Mutating a nanobody against urease subunit gamma

The nanobody covers a surface of urease subunit gamma made of helices, neighboring loops and the exposed edge of a strand. CDR2 runs along the strand and reaches onto the helices, while CDR1 and CDR3 meet adjoining patches.

Target sequence: MQLTPREVEKLMIYTLSDVAFKRKARGLKLNYPEAVSIITETAMEGARDGKSVEDVMKEASKVLTKDDVMDGVADLIPNVQVEAIFTDGSRLVTVHDPIK

Starting nanobody: EVQLVESGGGVVQPGRSLRLSCAASGFPLIFYLNHWVRQAPGKGLEWIGNILAEFVKSYNPSLKSLVTISRDDSTNTLYLQMNSLRAEDTAIYYCAREGLLGGSALGFDYWGKGTLVTVSS

The two are predicted to dock like this:
Amino acid sequence: MQLTPREVEKLMIYTLSDVAFKRKARGLKLNYPEAVSIITETAMEGARDGKSVEDVMKEASKVLTKDDVMDGVADLIPNVQVEAIFTDGSRLVTVHDPIK
Amino acid sequence: EVQLVESGGGVVQPGRSLRLSCAASGFPLIFYLNHWVRQAPGKGLEWIGNILAEFVKSYNPSLKSLVTISRDDSTNTLYLQMNSLRAEDTAIYYCAREGLLGGSALGFDYWGKGTLVTVSS
Repeated sequence: MQLTPREVEKLMIYTLSDVAFKRKARGLKLNYPEAVSIITETAMEGARDGKSVEDVMKEASKVLTKDDVMDGVADLIPNVQVEAIFTDGSRLVTVHDPIK
Repeated sequence: EVQLVESGGGVVQPGRSLRLSCAASGFPLIFYLNHWVRQAPGKGLEWIGNILAEFVKSYNPSLKSLVTISRDDSTNTLYLQMNSLRAEDTAIYYCAREGLLGGSALGFDYWGKGTLVTVSS
């Protein structure tokens, strides 16, 4: 299998997000990388769905609450910056304070 | 054996730029969340930022405009670009690795020994 580095990174993030969603569904609190991966995947999928940057930022800031993550994790993620592919090109999405 | 080795520190004048390197061995950086942290003399650790992928990064908001984190997968090296250096940026700079599937809230499992940056006239 010959993937570009970017394709490898995307598959890793989707895989990590899938693990994180399974853990969340089992009632487990998420750690730092699991939370970041879900926020990132939400942004990437919103961009692919044809949503605006504004809508993607809103949705990614709502996908997790403090109750979904281990104590302290929300404070450890002041932002997540994702370069996502929208219908009109790549754009940097900055999700500020994504876990409330 | 997992190792992280920082380099590129030294004495620089205020206002200048500096790029630090973190050479990783024993694991590919691309499969981990990698962080930069620093410790000024007599102070606690300050988180600078991290990189999960070249398109996914997070930064300390107070440092966001001054620093850029990047990675070169062909050399398995993590970089910290610092611009407009100030005296308060004098610190030992460390890179740290975090496993993606661990059970703790934040779990740095390996650290480098650090590289000293001194910003003075």

All structures are computed, and each change in binding reflects how a structure prediction model rates the variant's interface, with nothing measured. Numbering is sequential along each chain and follows no antibody scheme. Residues belong to the nanobody unless marked as the target's.

Round 1. What does S58G/Y59F in CDR2 do to the starting design?

Prediction: The pair is tolerated, and the starting sequence remains the working design. G58 gives up serine's hydrogen bond to the backbone of target N79. F59 keeps tyrosine's backbone bond to target N79 and its contact with target Q81, suggesting that the hydroxyl adds little. H35 gains contact with target Y32.

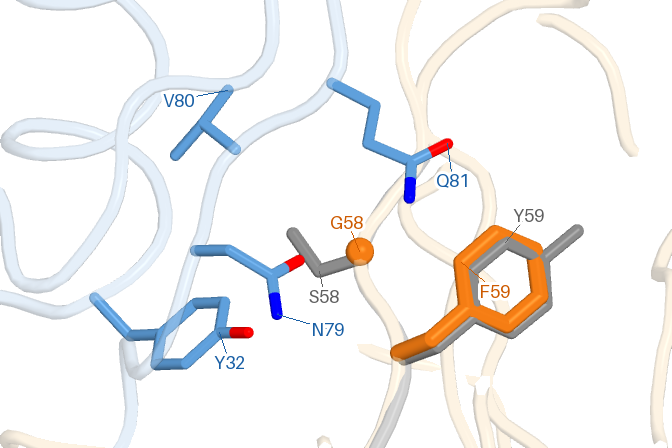
S58G/Y59F near target Y32, N79, V80 and Q81, with old side chains gray, new ones orange and target residues blue. In every panel, a dashed line is a polar contact in that particular model; the text goes by what most predictions agree on, which may be fewer bonds.

Round 2. How does L101E/A105M in CDR3 fare?

Prediction: The modelled interaction gets weaker. Position 101 is peripheral before and after. A105 shares a backbone hydrogen bond with target Y32 and rests against target M70, whereas M105 finds no stable partner. L100 and L106 also lose contacts, so the loop may sit less snugly.

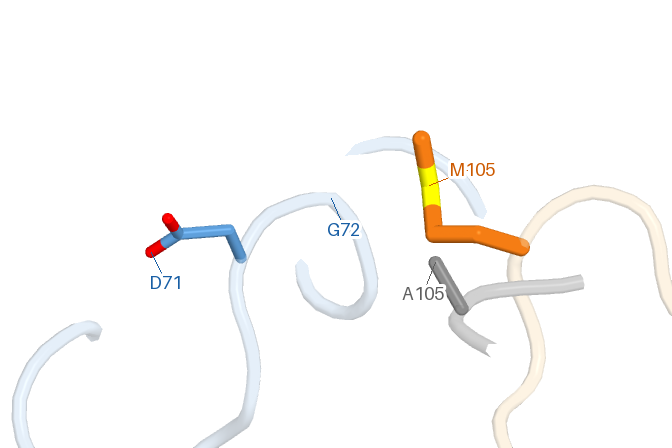
A105M near target D71 and G72, with the old binder laid onto the new pose.

Round 3. What follows from N50V/G102Y?

Prediction: The complex is strongly destabilized. Valine in CDR2 cannot reproduce the hydrogen bond from N50 to target Y32, and Y102 in CDR3 loses glycine's backbone bond to target N31. The bond from A105 to target Y32 goes too. Either mutation could be disrupting this polar patch.

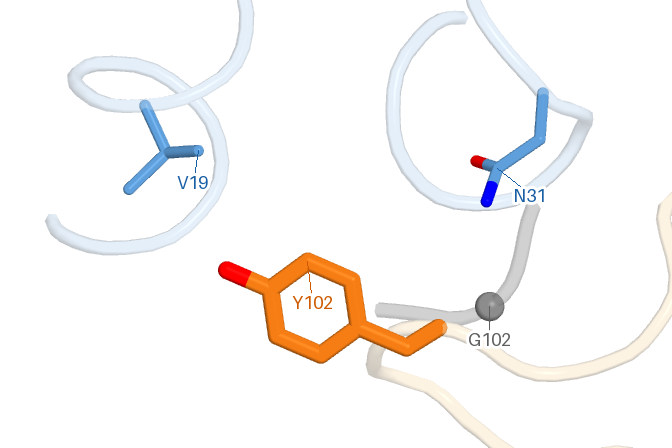
G102Y with target V19 and N31.

Round 4. What is the effect of I30M/A53V/Y59N/G103D?

Prediction: The modelled interaction gets stronger, and this becomes the working design. N59 keeps the backbone bond to target N79 and replaces aromatic packing with hydrogen bonds to target N79 and Q81, plausibly a good match of amide to amide. V53 adds target I13 to alanine's contact with target E9. M30 loosens the contact with target V8 and E9, and position 103 stays marginal. No single mutation can be given the credit.

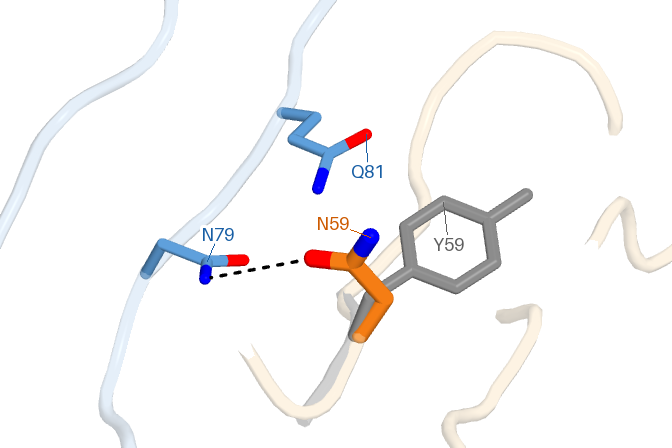
Y59N beside target N79 and Q81.

Round 5. How does the complex respond to N50V/F55Y/G102L/D103L?

Prediction: The set is severely damaging, and the nanobody cannot be placed reliably. In the working design, F55 nestles among target R6, E9, K10, I13 and M44, where an added hydroxyl may fit poorly. N50 and G102, partners of target Y32 and N31, are also replaced again, so the cause is unresolved.

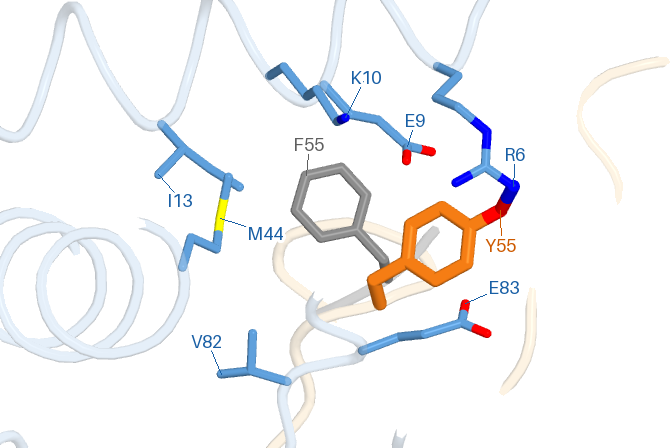
F55Y amid target R6, E9, K10, I13, M44 and E83.

Round 6. Where does F31N/L106I lead?

Prediction: The complex is destabilized. F31 in CDR1 only grazes target M12, and N31 makes no lasting contact. I106 retains leucine's contact with target L76 but loses target Y32. F55 and V56 also lose some packing, suggesting a loosening that extends to CDR2.

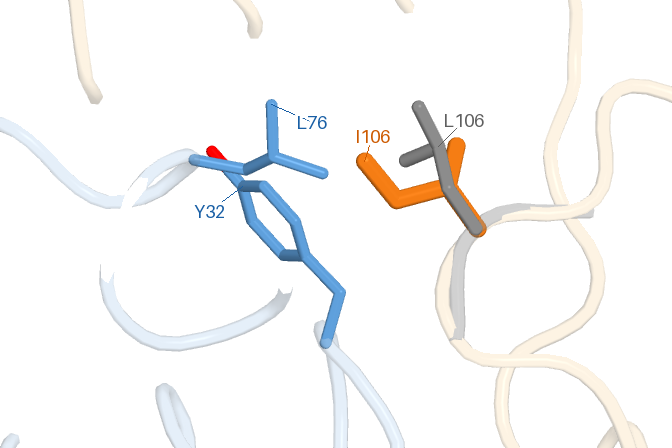
L106I with target Y32 and L76.

Round 7. What happens with V53A/A105P?

Prediction: The modelled interaction is essentially unchanged, and the working design stays. A53 keeps target E9 but no longer reaches target I13. Proline has no backbone NH, and P105 loses both the bond to target Y32 and the contact with target M70. These losses do not explain the neutral result, but they appear affordable here.

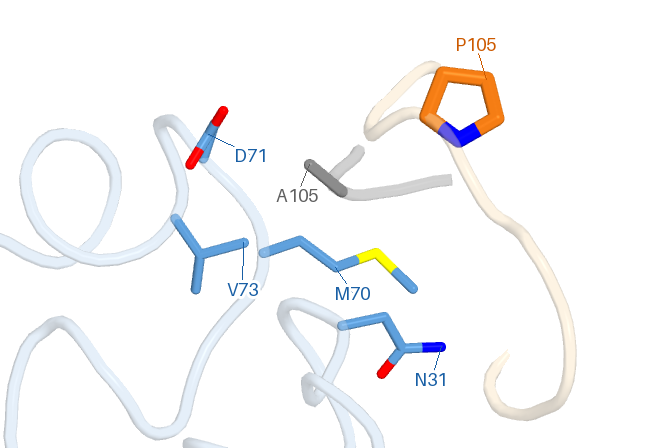
A105P near target N31, M70, D71 and V73.

Round 8. How does E54S/L106I compare with the working design?

Prediction: The pair is advantageous, and both mutations are carried forward. S54 keeps the backbone bond to target E9 and adds a side-chain hydrogen bond to it. Removing a negative charge beside that glutamate may also help. I106 here touches target Y32 and L76, just as leucine does, which makes E54S the likelier contributor, though it is not tested alone.

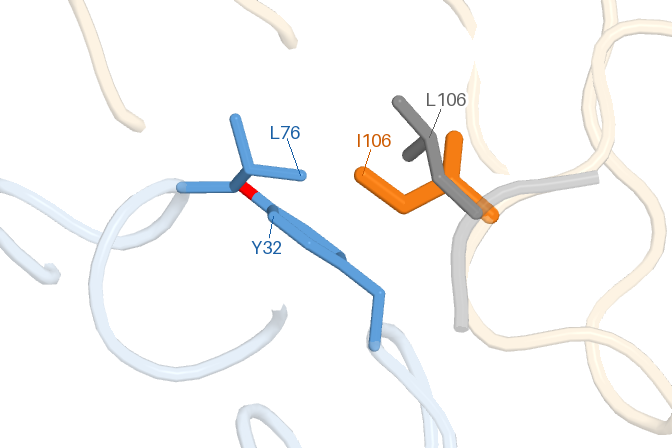
L106I beside target Y32 and L76.

Round 9. What comes of M30R/N59Y?

Prediction: The modelled interaction gets much weaker, with no dependable binding geometry. M30 lies against target V8, a nonpolar partner that may suit arginine poorly. Tyrosine removes the amide through which N59 bonds to target Q81. Either change could matter.

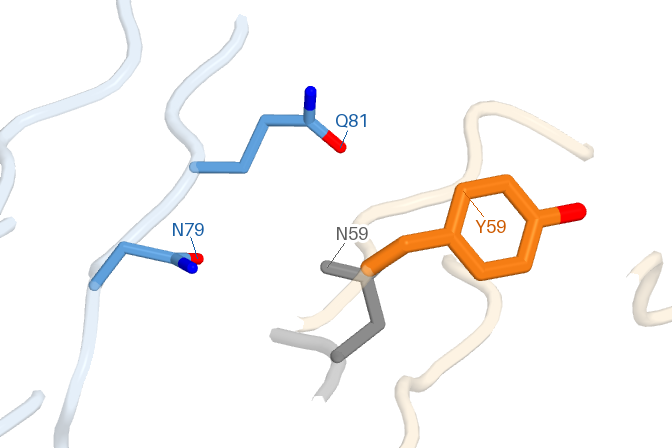
N59Y with target N79 and Q81.

Round 10. What does F55I/S104G do?

Prediction: It destabilizes the complex. I55 preserves the backbone pairing with target E83 and still meets target R6, but loses target E9, K10 and M44. The smaller, branched side chain probably cannot span the ring's site. G104 loses serine's faint contacts with target N31 and M70, and neighboring A105 loses its bond to target Y32.

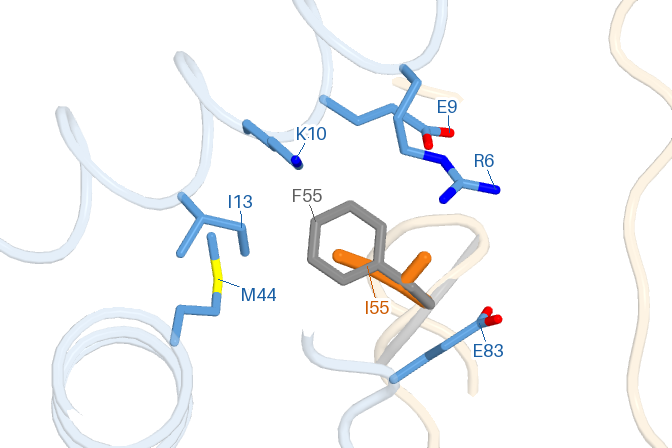
F55I amid target R6, E9, K10, I13, M44 and E83.

Round 11. How does L100N/A105Y affect the interface?

Prediction: The pair is damaging. L100 sits against target L16 and P33, nonpolar residues that polar N100 does not engage. Y105 merely brushes target L76 in place of alanine's contacts with target Y32 and M70. Since proline is tolerated at 105, bulk may matter more there than the lost hydrogen bond.

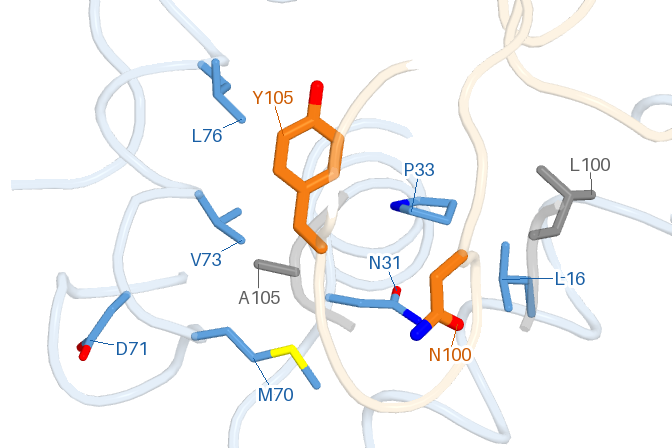
L100N/A105Y near target L16, N31, P33, M70 and L76.

Round 12. What is expected of F55H/A105W?

Prediction: The complex is greatly destabilized, and no trustworthy arrangement emerges. Histidine is smaller and more polar than the phenylalanine that lies against target M44 and its neighbors, while tryptophan is far larger than the alanine beside target Y32 and M70. Both are plausible mismatches.

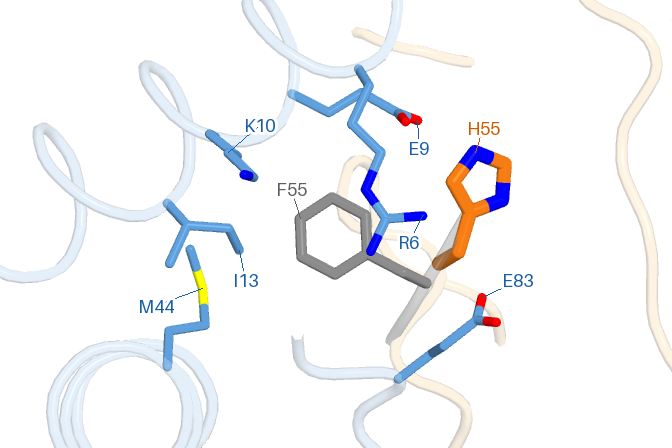
F55H laid onto the earlier design's pose, with target R6, E9, K10, I13, M44 and E83.

Round 13. What if M30I/N59Y restores two starting residues?

Prediction: The reversal is highly damaging and leaves the nanobody's placement uncertain. It alters the contact with target V8 and removes the amide that bonds to target Q81. The starting design docks with both I30 and Y59, so their effect seems to depend on the surrounding sequence.

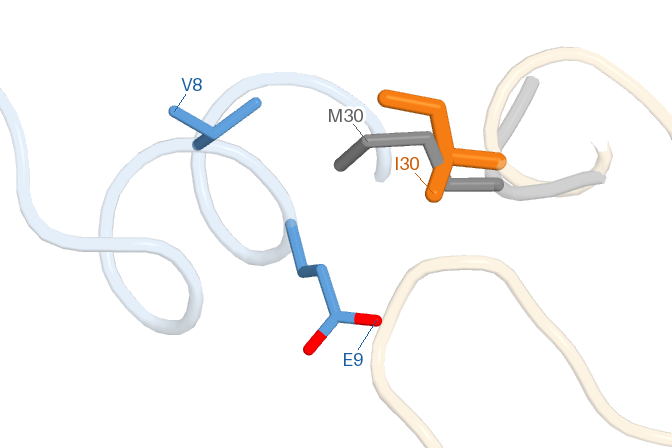
M30I laid onto the earlier design's pose, with target V8 and E9.

Round 14. How does G99P/S104E in CDR3 turn out?

Prediction: It stabilizes the complex and joins the working design. S104 only skims target N31, whereas E104 forms a backbone hydrogen bond to it. P99, like glycine, hardly meets target P33, but it may stiffen the loop in a useful shape. The predicted gain comes despite L100 losing target P33, and cannot be divided between the mutations.

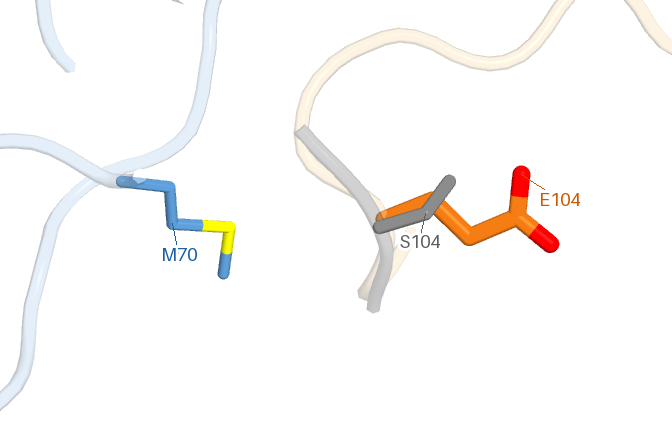
S104E near target M70.

Round 15. What results from F31G/N59Y?

Prediction: A much weaker modelled interaction results, without a reliable pose. Glycine removes the ring that rests on target M12, and tyrosine replaces the side chain that bonds to target N79 and Q81. The recurrence of N59Y casts suspicion on it, although F31G may contribute.

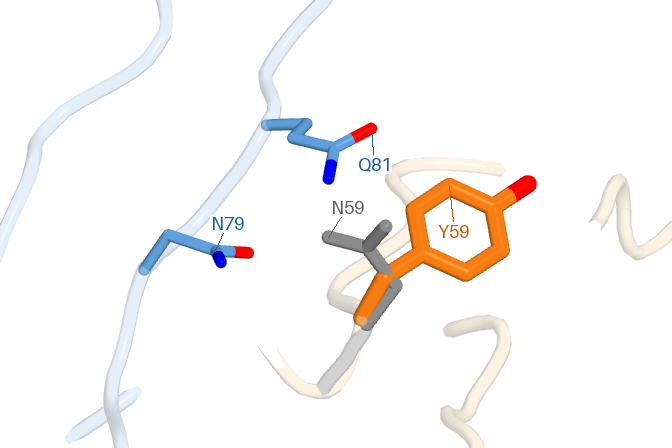
N59Y laid onto the earlier design's pose, with target N79 and Q81.

Round 16. What does V53A/V56A in CDR2 change?

Prediction: The complex is sharply destabilized. V53 contacts target E9 and I13, and V56 contacts target T40 and V82, while the alanines make only glancing contact. S58 also loses a hydrogen bond to target N79. Because V53A is tolerated in round 7, lost hydrophobic packing at 56 is the likelier cause, though the background differs.

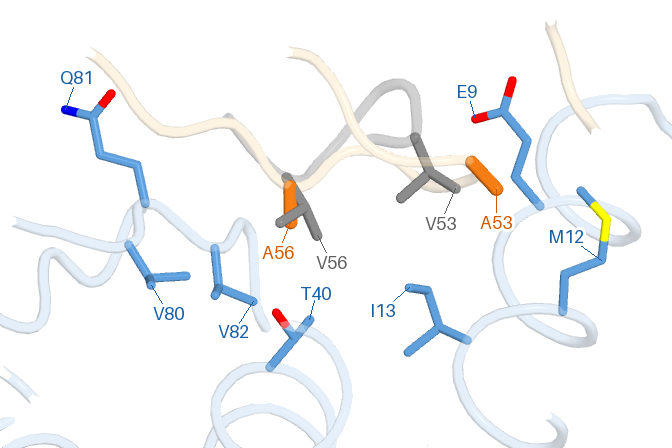
V53A/V56A near target E9, M12, I13, T40, Q81 and V82.

Round 17. How does L33P/K57R/S58G/D103E fare?

Prediction: The modelled interaction weakens. P33 in CDR1 loses leucine's contact with target Y32, and I106 loses that partner too. R57 keeps the backbone pairing with target Q81, G58 drops serine's bonds to target N79, and position 103 remains peripheral. With S58G tolerated in round 1, reduced packing around target Y32 is a plausible explanation.

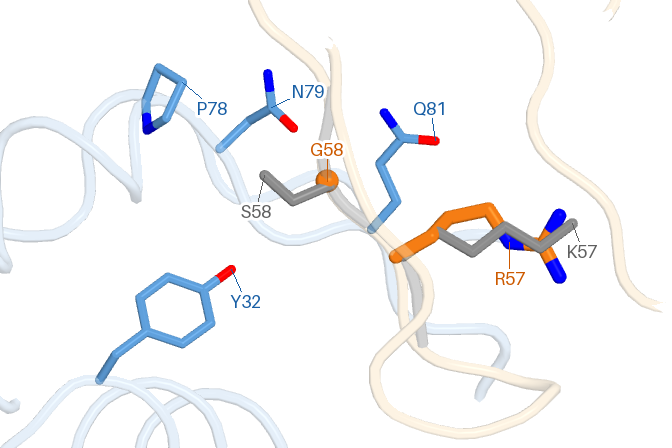
K57R/S58G with target Y32, P78, N79 and Q81.

Round 18. What is the outcome of K57Y/S58P/L100F/I106V?

Prediction: The combination is very damaging. Y57 keeps the backbone pairing with target Q81 and adds a bond to target E83, and F100 reaches target M12 as well as L16. However, P58 loses the bonds to target N79, and the shorter V106 leaves target Y32 and L76. The backbone bonds of E104 and A105 also vanish, so losses across CDR2 and CDR3 apparently outweigh the new contacts.

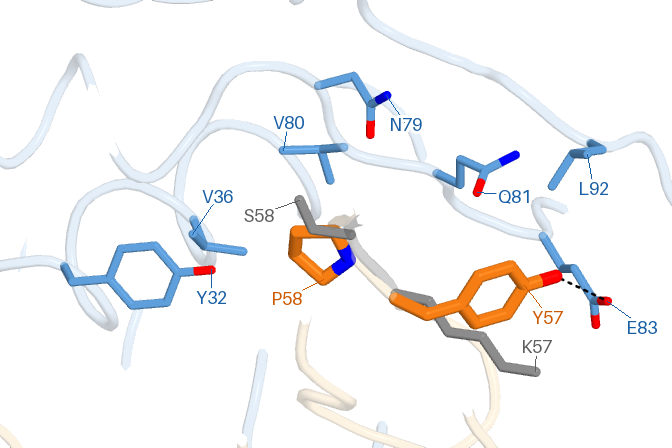
K57Y/S58P near target Y32, V36, N79, V80, Q81 and E83.

Round 19. What does L33F/N59Y bring?

Prediction: The complex is heavily destabilized, and its geometry is unresolved. A larger ring replaces the leucine against target Y32, and the amide bonded to target N79 and Q81 is removed again. Every variant with N59Y has a much weaker modelled interaction, though each carries another mutation.

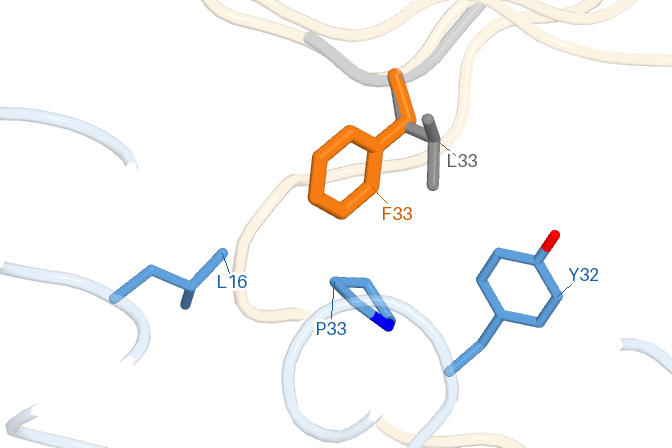
L33F laid onto the earlier design's pose, with target L16, Y32 and P33.

The best design overall is the working design from round 14, carrying I30M/A53V/E54S/Y59N/G99P/G103D/S104E/L106I. Its modelled interaction is far stronger than that of the starting design, and its interface is predicted with confidence.

Final nanobody: EVQLVESGGGVVQPGRSLRLSCAASGFPLMFYLNHWVRQAPGKGLEWIGNILVSFVKSNNPSLKSLVTISRDDSTNTLYLQMNSLRAEDTAIYYCAREPLLGDEAIGFDYWGKGTLVTVSS

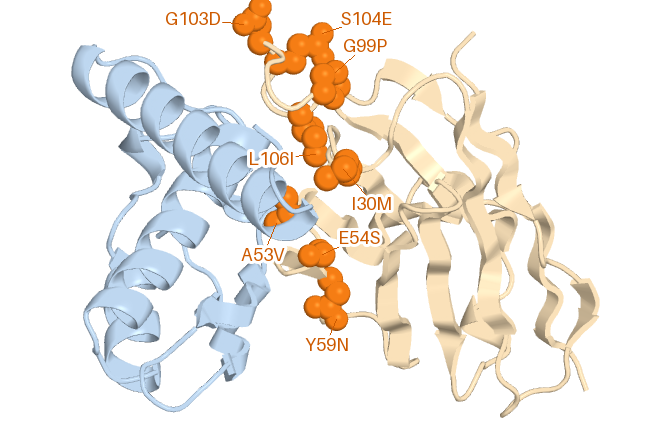
The final complex, with the target pale blue, the binder pale orange and side chains that differ from the start as orange spheres.

The predictions favor a binder whose CDR2 pairs with the target's strand, through the backbones of F55 and K57 against target E83 and Q81. They favor phenylalanine at 55 against the helices, valine at 56 against target T40 and V82, and compact hydrogen-bonding side chains nearby: serine at 54 for target E9, and asparagine at 59 for target N79 and Q81.

Around target N31 and Y32, the favored arrangement combines hydrogen bonds from N50 and the CDR3 backbone with nonpolar packing from L33 and leucine or isoleucine at 106. It includes glycine at 102, the P99 and E104 pair, and a compact residue at 105. Nonpolar M30, F31 and L100 cover target V8, M12 and L16.

The predictions argue against returning to tyrosine at 59, replacing F55, N50 or G102, shrinking V56, placing proline at 33 or 58, and adding bulk at 105. Each of these preferences is inferred from mutations made in combination.